The starting design is a 69-residue minibinder that lays two helices across the strands of a DUF3617 domain-containing protein from Sphingomicrobium.

Target sequence: MKRMMIVLAGLGVAACDGAPAPASEENAPKQKAELLEPGLYEVSVTVDKLASADGAEPATPLEAGQELTKQVCVASEGISTPALYAEGDDDCALRNPYVRPGRFQSDLRCTRSGVSGQVNLSANGTYEAESFETDVRTLTALASTGDYAMSRTVTGRRVGDCPTEGDESAG

Starting binder: QNKEQFRNLFRGAAGQVRKLPKERQIRLVKAYAEVFLDLDDPEDRRFLDFLLDSIEKNGGNFDFDAFDQ

In silico complex, binder last:
């Protein structure tokens, strides 16, 4: 009795890459299925709009239409890394973040060195494994003059590994 | 459509805004509207009217839950 051998030649794609792991997360927390991958990001910022909110000069060196870049080390927090959205060296913390696969929304509350008051941000956008694009809206509430409203487009892409010093409150 | 986001931005600042003199509150709302609202959108116009009415009628107390009803 001959056994029929079904030798179907593998066709192009030989290595069947790992299928998605079965999520055994029956009671897993509401963790999102994906994060923005850790690494060093080149972050591009465009100042779309800027207006004085008290009639004085805005308390920012930025100007409407300005474009700038920075590098930010993203750790395991992924898209929830405050330094992605911070203006300058502001110290920001997320408030009530909402993260879904590929989607991000959060408020941020920031403090600026040497300045009394608050810089309030709202960040909203999308991300993939190695890139993101967000709108970041700023409304200040400073103790001094110079309050402003600002809109920025903040995008980024992964360009490598973080330096060995790791994370950075420094920015 | 995510109109909740720019309401949340103002909501985060509202406690500080209500401490300002009335004319500064109005300037801040106008700057907010200039930068974040599209006044061709009726919902954005309704929100701007709500903010200005809150300053005029409620002393800068902004009832965002009531706005959404």

Every structure and binding outcome here is computed, and none is measured. On the binder's first helix, Leu9 rests among target Asn120, Leu121, Ser122, Arg137 and Leu139. On the second, Leu28 shares a backbone hydrogen bond with target Ala53, while binder Val35 and Phe36 cover target Ala149 and Met150. Each variant is built on and compared with the reference, the best design so far.

Is p.Gln5Tyr/p.Phe6Asp a neutral change for predicted binding? No, it's beneficial, and both first-helix edits enter the reference. Tyr5 stays against target Gln105 and Asn124 but loses glutamine's hydrogen bonds. Asp6 forms a salt bridge with target Arg137, where phenylalanine only leaned. Charge pairing plausibly helps, though neither edit is tested alone.

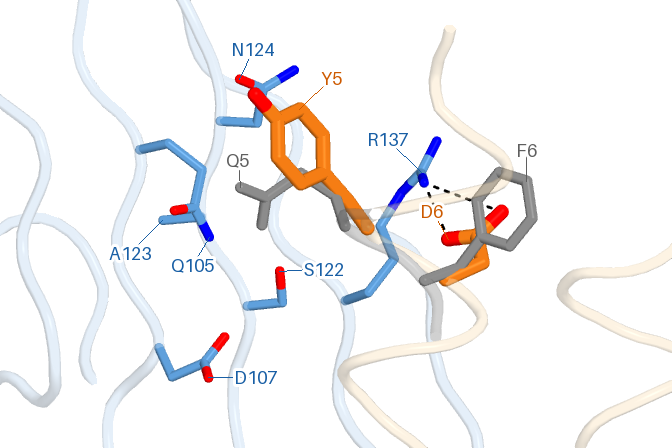
The p.Gln5Tyr/p.Phe6Asp edits, with old side chains gray, new ones orange, and target residues including Gln105, Asn124 and Arg137 blue. Throughout, dashed lines are the polar contacts of just the one model drawn; the text follows the consensus of the predictions, so the two can differ.

Does p.Leu9Asp/p.Phe10Val enhance modelled binding? No, it greatly reduces it. Asp9 trades leucine's broad contact for a salt bridge to target Arg137, and Val10 loses phenylalanine's contact with target Leu139. The extra charge pair apparently cannot replace the nonpolar packing.

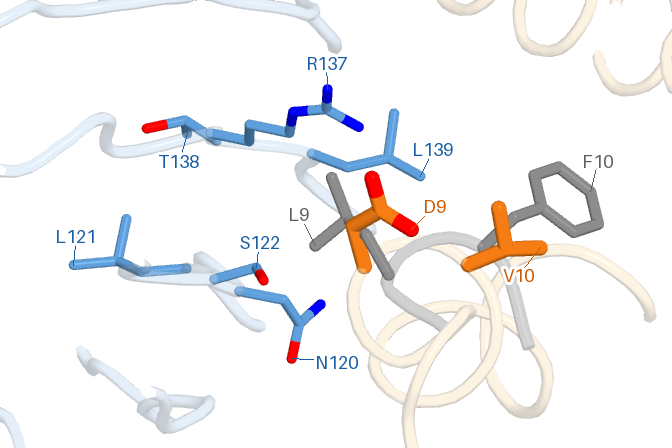
The p.Leu9Asp/p.Phe10Val edits beside target Asn120, Arg137 and Leu139.

Would you expect p.Arg27Ile/p.Val35Tyr to help the binder engage? No, it should hinder engagement severely. On the second helix, Ile27 still touches target Asp54, though without arginine's complementary charge. Tyr35 keeps target Lys49 but leaves Ala149 and Met150 for Ala51, perhaps because its ring cannot fit where valine sits.

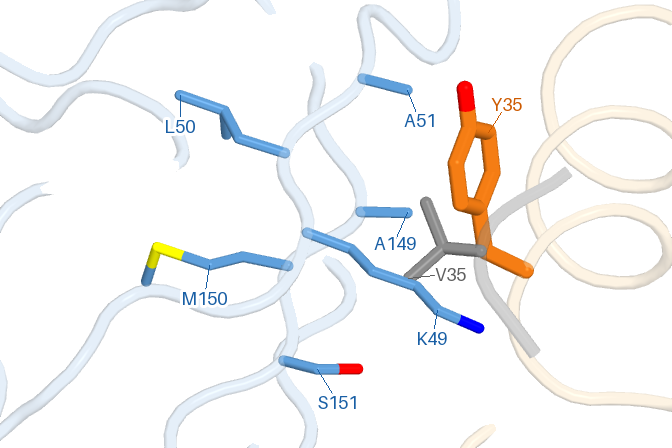
The p.Val35Tyr edit near target Lys49, Ala51, Ala149 and Met150.

Does p.Arg27Gln/p.Ala31His give better predicted affinity than the reference has? No, far poorer. Arg27 and Ala31 lie against target Asp54 and Ala53 respectively, but the variant cannot be placed reliably, so its contacts offer no explanation.

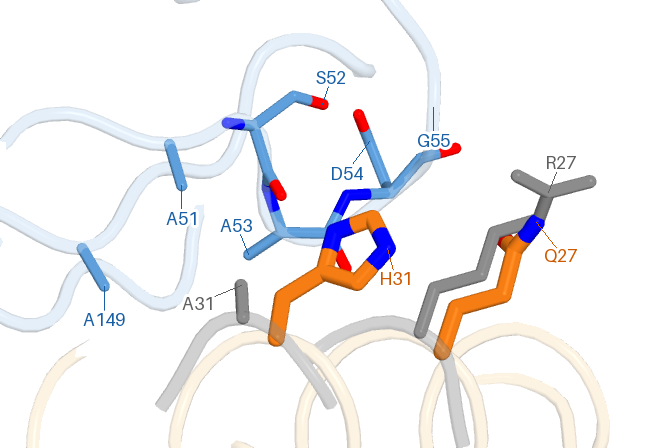
The p.Arg27Gln/p.Ala31His edits with target Ala51, Ala53 and Asp54.

Is p.Leu28Asp neutral as far as computed binding goes? No, it's highly detrimental. Leucine's backbone bond to target Ala53 disappears, along with its packing against Ala53 and Leu139. The new aspartate sits near target Asp147, so repulsion probably compounds the loss.

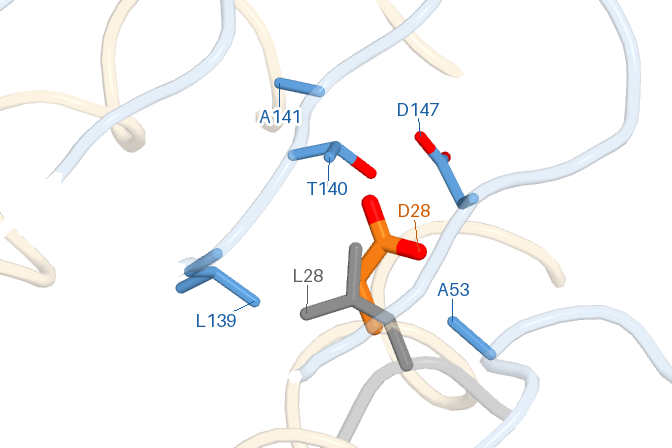
The p.Leu28Asp edit among target Ala53, Leu139 and Asp147.

Does p.Asp6Trp/p.Arg24Met strengthen predicted binding? No, it weakens it sharply. Trp6 touches target Arg137 without a salt bridge. On the second helix, Met24 gives up arginine's bridge to target Asp147 and only grazes Ala53 and Asp54. Either lost charge pair could contribute.

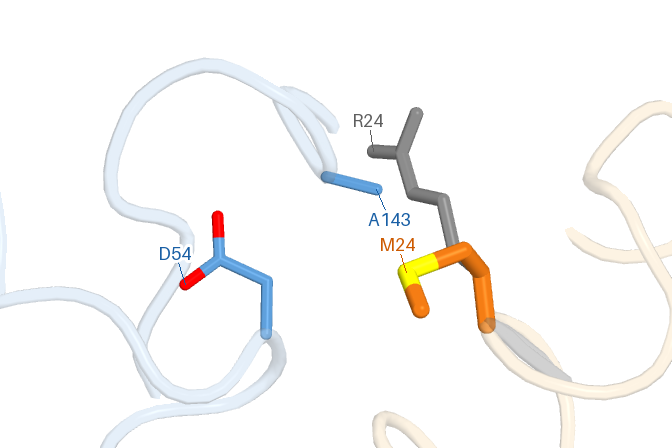
The p.Arg24Met edit near target Asp54 and Ala143, with the old binder overlaid on the new pose.

Should p.Asn2Tyr/p.Leu9Tyr help the binder engage? No, it is expected to hinder engagement greatly. Loop residue 2 loses its faint touch on target Asn124. Tyr9 hydrogen-bonds to the target backbone at Asn120 and Leu139 but loses leucine's contact with Arg137, and binder Phe36 leaves target Ala149. The ring at position 9 may be too bulky.

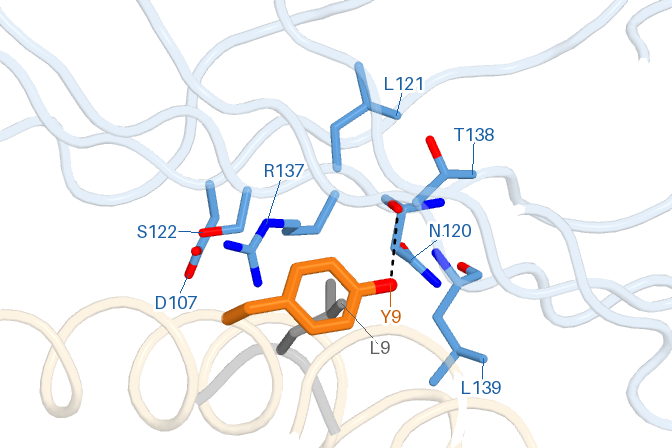
The p.Leu9Tyr edit beside target Asn120, Ser122 and Leu139.

Does p.Phe36Tyr improve on the reference's computed affinity? No, affinity is much poorer. The ring keeps target Arg137, Ala149 and Met150 and adds hydrogen bonds to the backbone of Thr138 and Met150, while binder Leu9 loses target Asn120. Burying a hydroxyl may cost more than those bonds repay.

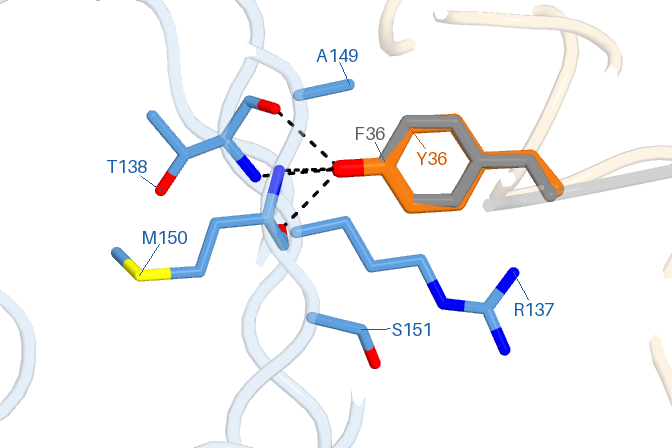
The p.Phe36Tyr edit with target Arg137, Thr138 and Met150.

Is p.Ala13Val neutral for modelled binding? No, it's beneficial, and it joins the reference. On the first helix, alanine scarcely reaches target Asn120 and Leu139, whereas valine settles against both and Ala141, probably filling spare room. Binder Arg24 and Arg27 gain contacts with target Asp54, although binder Gln16 leaves target Gln118.

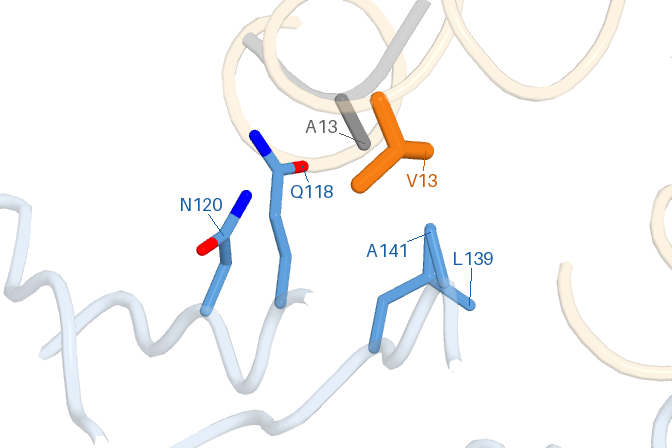
The p.Ala13Val edit near target Asn120, Leu139 and Ala141.

Does the p.Phe36Trp variant enhance predicted binding? No, it reduces it steeply. Tryptophan retains phenylalanine's partners and adds target Thr138 and Leu139, so contacts alone don't explain the drop. Together with the tyrosine result, this suggests a site sized for phenylalanine.

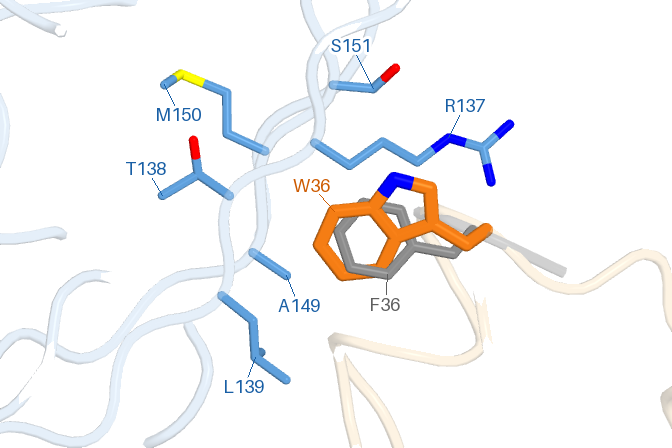
The p.Phe36Trp edit among target Arg137, Leu139 and Met150.

Would you expect p.Gln16Tyr to aid engagement? Yes, it should help, and the reference now carries it. Like glutamine, this first-helix tyrosine touches target Ala141, but it also lies against Asp147 and hydrogen-bonds to that residue and the Leu142 backbone. These gains seem to outweigh binder Arg27's lost bond to target Asp54.

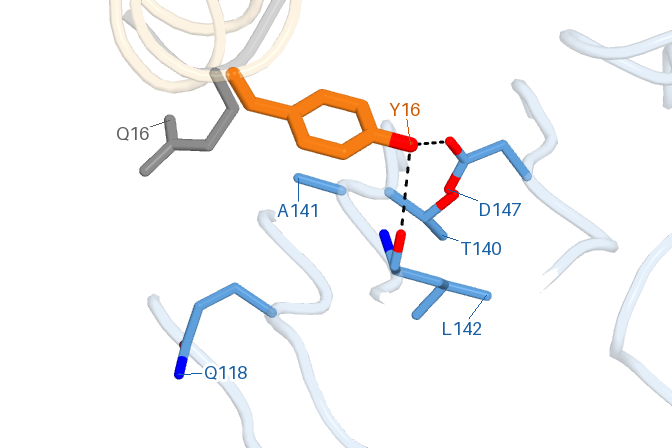
The p.Gln16Tyr edit beside target Ala141, Leu142 and Asp147.

Does p.Tyr5Ser/p.Val35Leu give better modelled affinity than the reference? No, poorer. Tyr5 by now spans target Gln105, Ser106 and Asp107 and bonds to the Asn96 backbone, whereas serine offers only a hydrogen bond to target Ser122. Leu35 loses target Ser151, and binder Tyr16 loses its hydrogen bonds, so the cost may be spread across several sites.

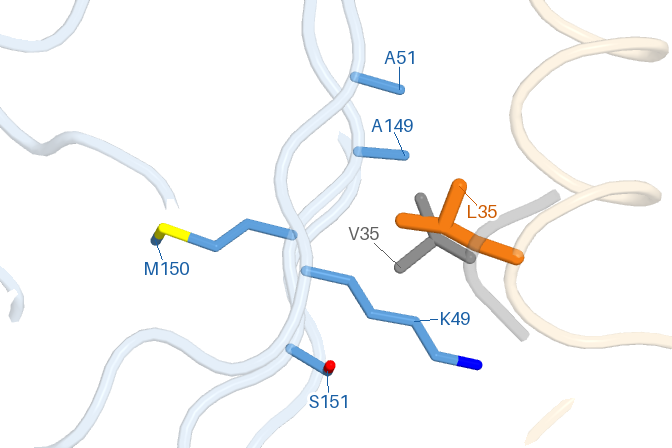
The p.Val35Leu edit with target Lys49, Met150 and Ser151.

Is p.Asn2Asp/p.Leu9Ile a neutral change in the predictions? No, it's detrimental. Residue 2 remains marginal, while Ile9 exchanges target Asn120 for Thr138. Binder Tyr5 and Phe36 lose target Asp107 and Met150 respectively, hinting at a shifted fit.

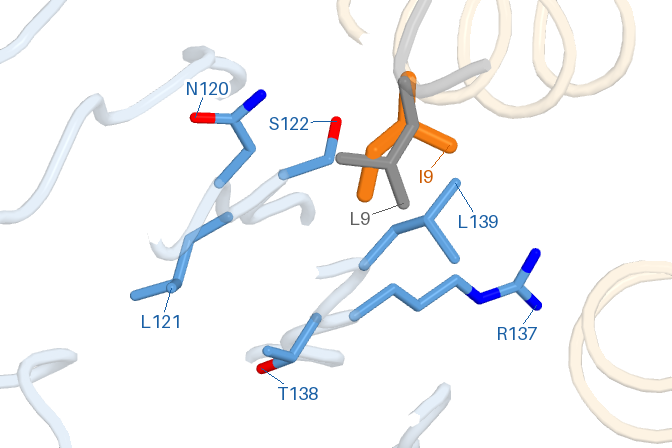
The p.Leu9Ile edit near target Asn120, Thr138 and Leu139.

Does p.Asn2His/p.Val35Ile enhance computed binding? No, it reduces it. His2 turns a glancing contact with target Asn124 into a hydrogen bond, and Ile35 swaps target Ser151 for Ala51. Extra bulk at position 35 may be responsible, but the contacts don't settle it.

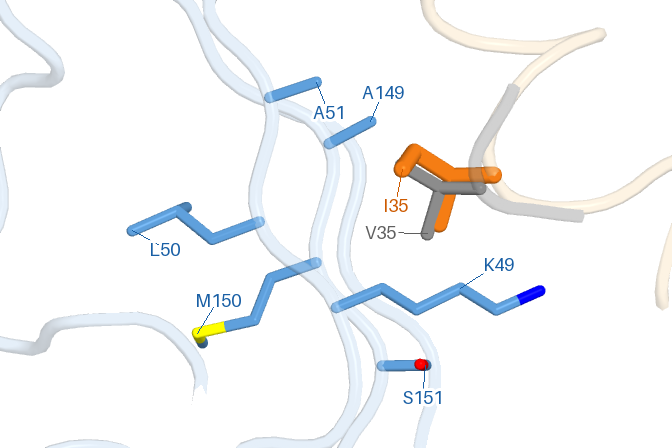
The p.Val35Ile edit among target Lys49, Ala51 and Ser151.

Would p.Ala31Val/p.Glu34Val be expected to help engagement? No, it should hinder it. Val31 adds target Ser52 to its Ala53 contact, while Val34 loses glutamate's light touch on target Lys49 and Ala51. On the other helix, binder Asn8 and Leu9 gain backbone bonds to target Asn120, but binder Tyr16 releases target Leu142 and Asp147, possibly the costlier change.

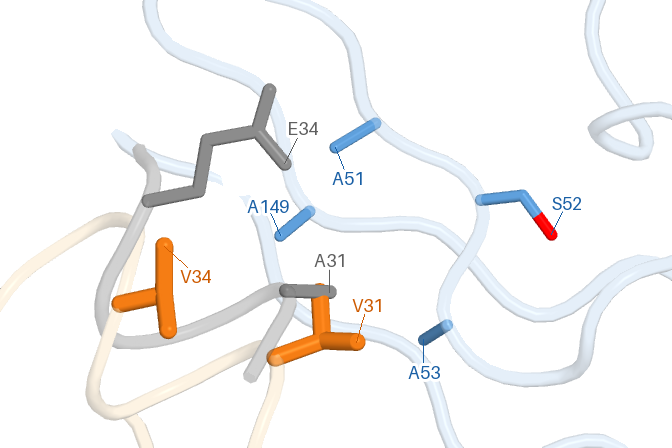
The p.Ala31Val/p.Glu34Val edits beside target Ala51, Ser52 and Ala53.

Does p.Leu9Val/p.Leu28Phe give better predicted affinity than the reference has? Yes, better, and both edits are kept. Val9 retains leucine's partners except target Arg137. Phe28 preserves the backbone bond to target Ala53 and reaches Leu139 and Asp147. Binder Asn2, Asp6 and Glu34 gain hydrogen bonds, while Arg24 loses its salt bridge. The ring's reach may help, but the edits' effects cannot be separated.

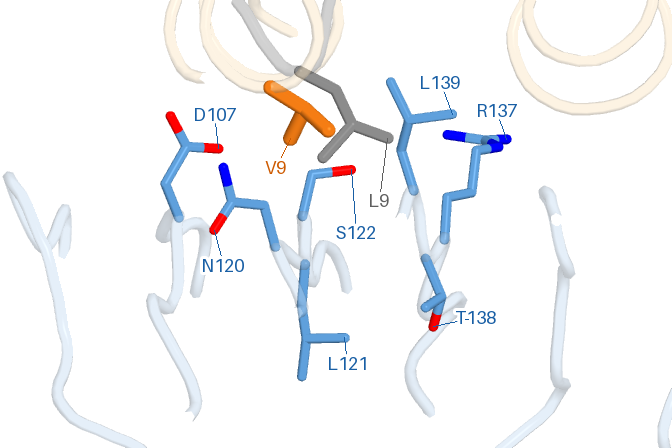
The p.Leu9Val edit with target Asn120, Leu121, Ser122 and Leu139.

The best design overall is therefore p.Gln5Tyr/p.Phe6Asp/p.Leu9Val/p.Ala13Val/p.Gln16Tyr/p.Leu28Phe. It is predicted to bind far better than the start, with a confidently modelled interface.

Final binder: QNKEYDRNVFRGVAGYVRKLPKERQIRFVKAYAEVFLDLDDPEDRRFLDFLLDSIEKNGGNFDFDAFDQ

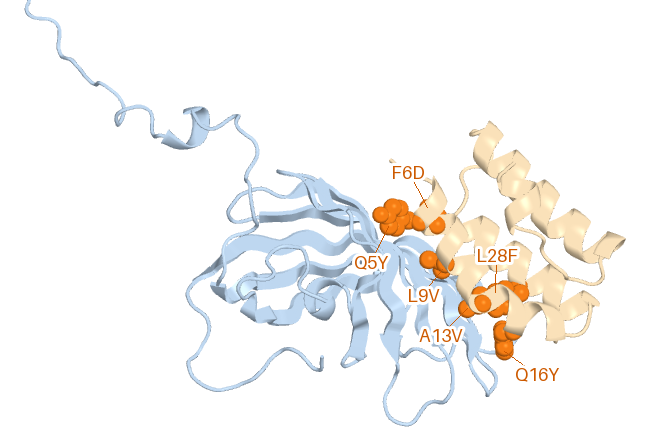
The final complex, with the target pale blue, the binder pale orange and side chains that differ from the start as orange spheres.

For this target, the predictions favor nonpolar cover around its Leu139, supplied by binder Val9, Phe10, Val13, Phe28 and Phe36, with a compact Val35 alongside. Around that core, they favor binder Tyr5 across target Gln105 to Asp107, an acidic residue 6 facing target Arg137, and binder Tyr16 bonding to target Leu142 and Asp147. Among the retained edits, only Val13 and Tyr16 show their benefit in isolation.

The predictions argue most directly against aspartate at binder position 28 and tyrosine or tryptophan at 36. Paired edits also caution against aspartate, tyrosine or isoleucine at 9, enlarging Ala31 or Val35, and removing the charges at 6, 24 or 27. Added contacts or hydrogen bonds alone do not ensure better predicted binding, and side chains that suit the available space appear to matter more.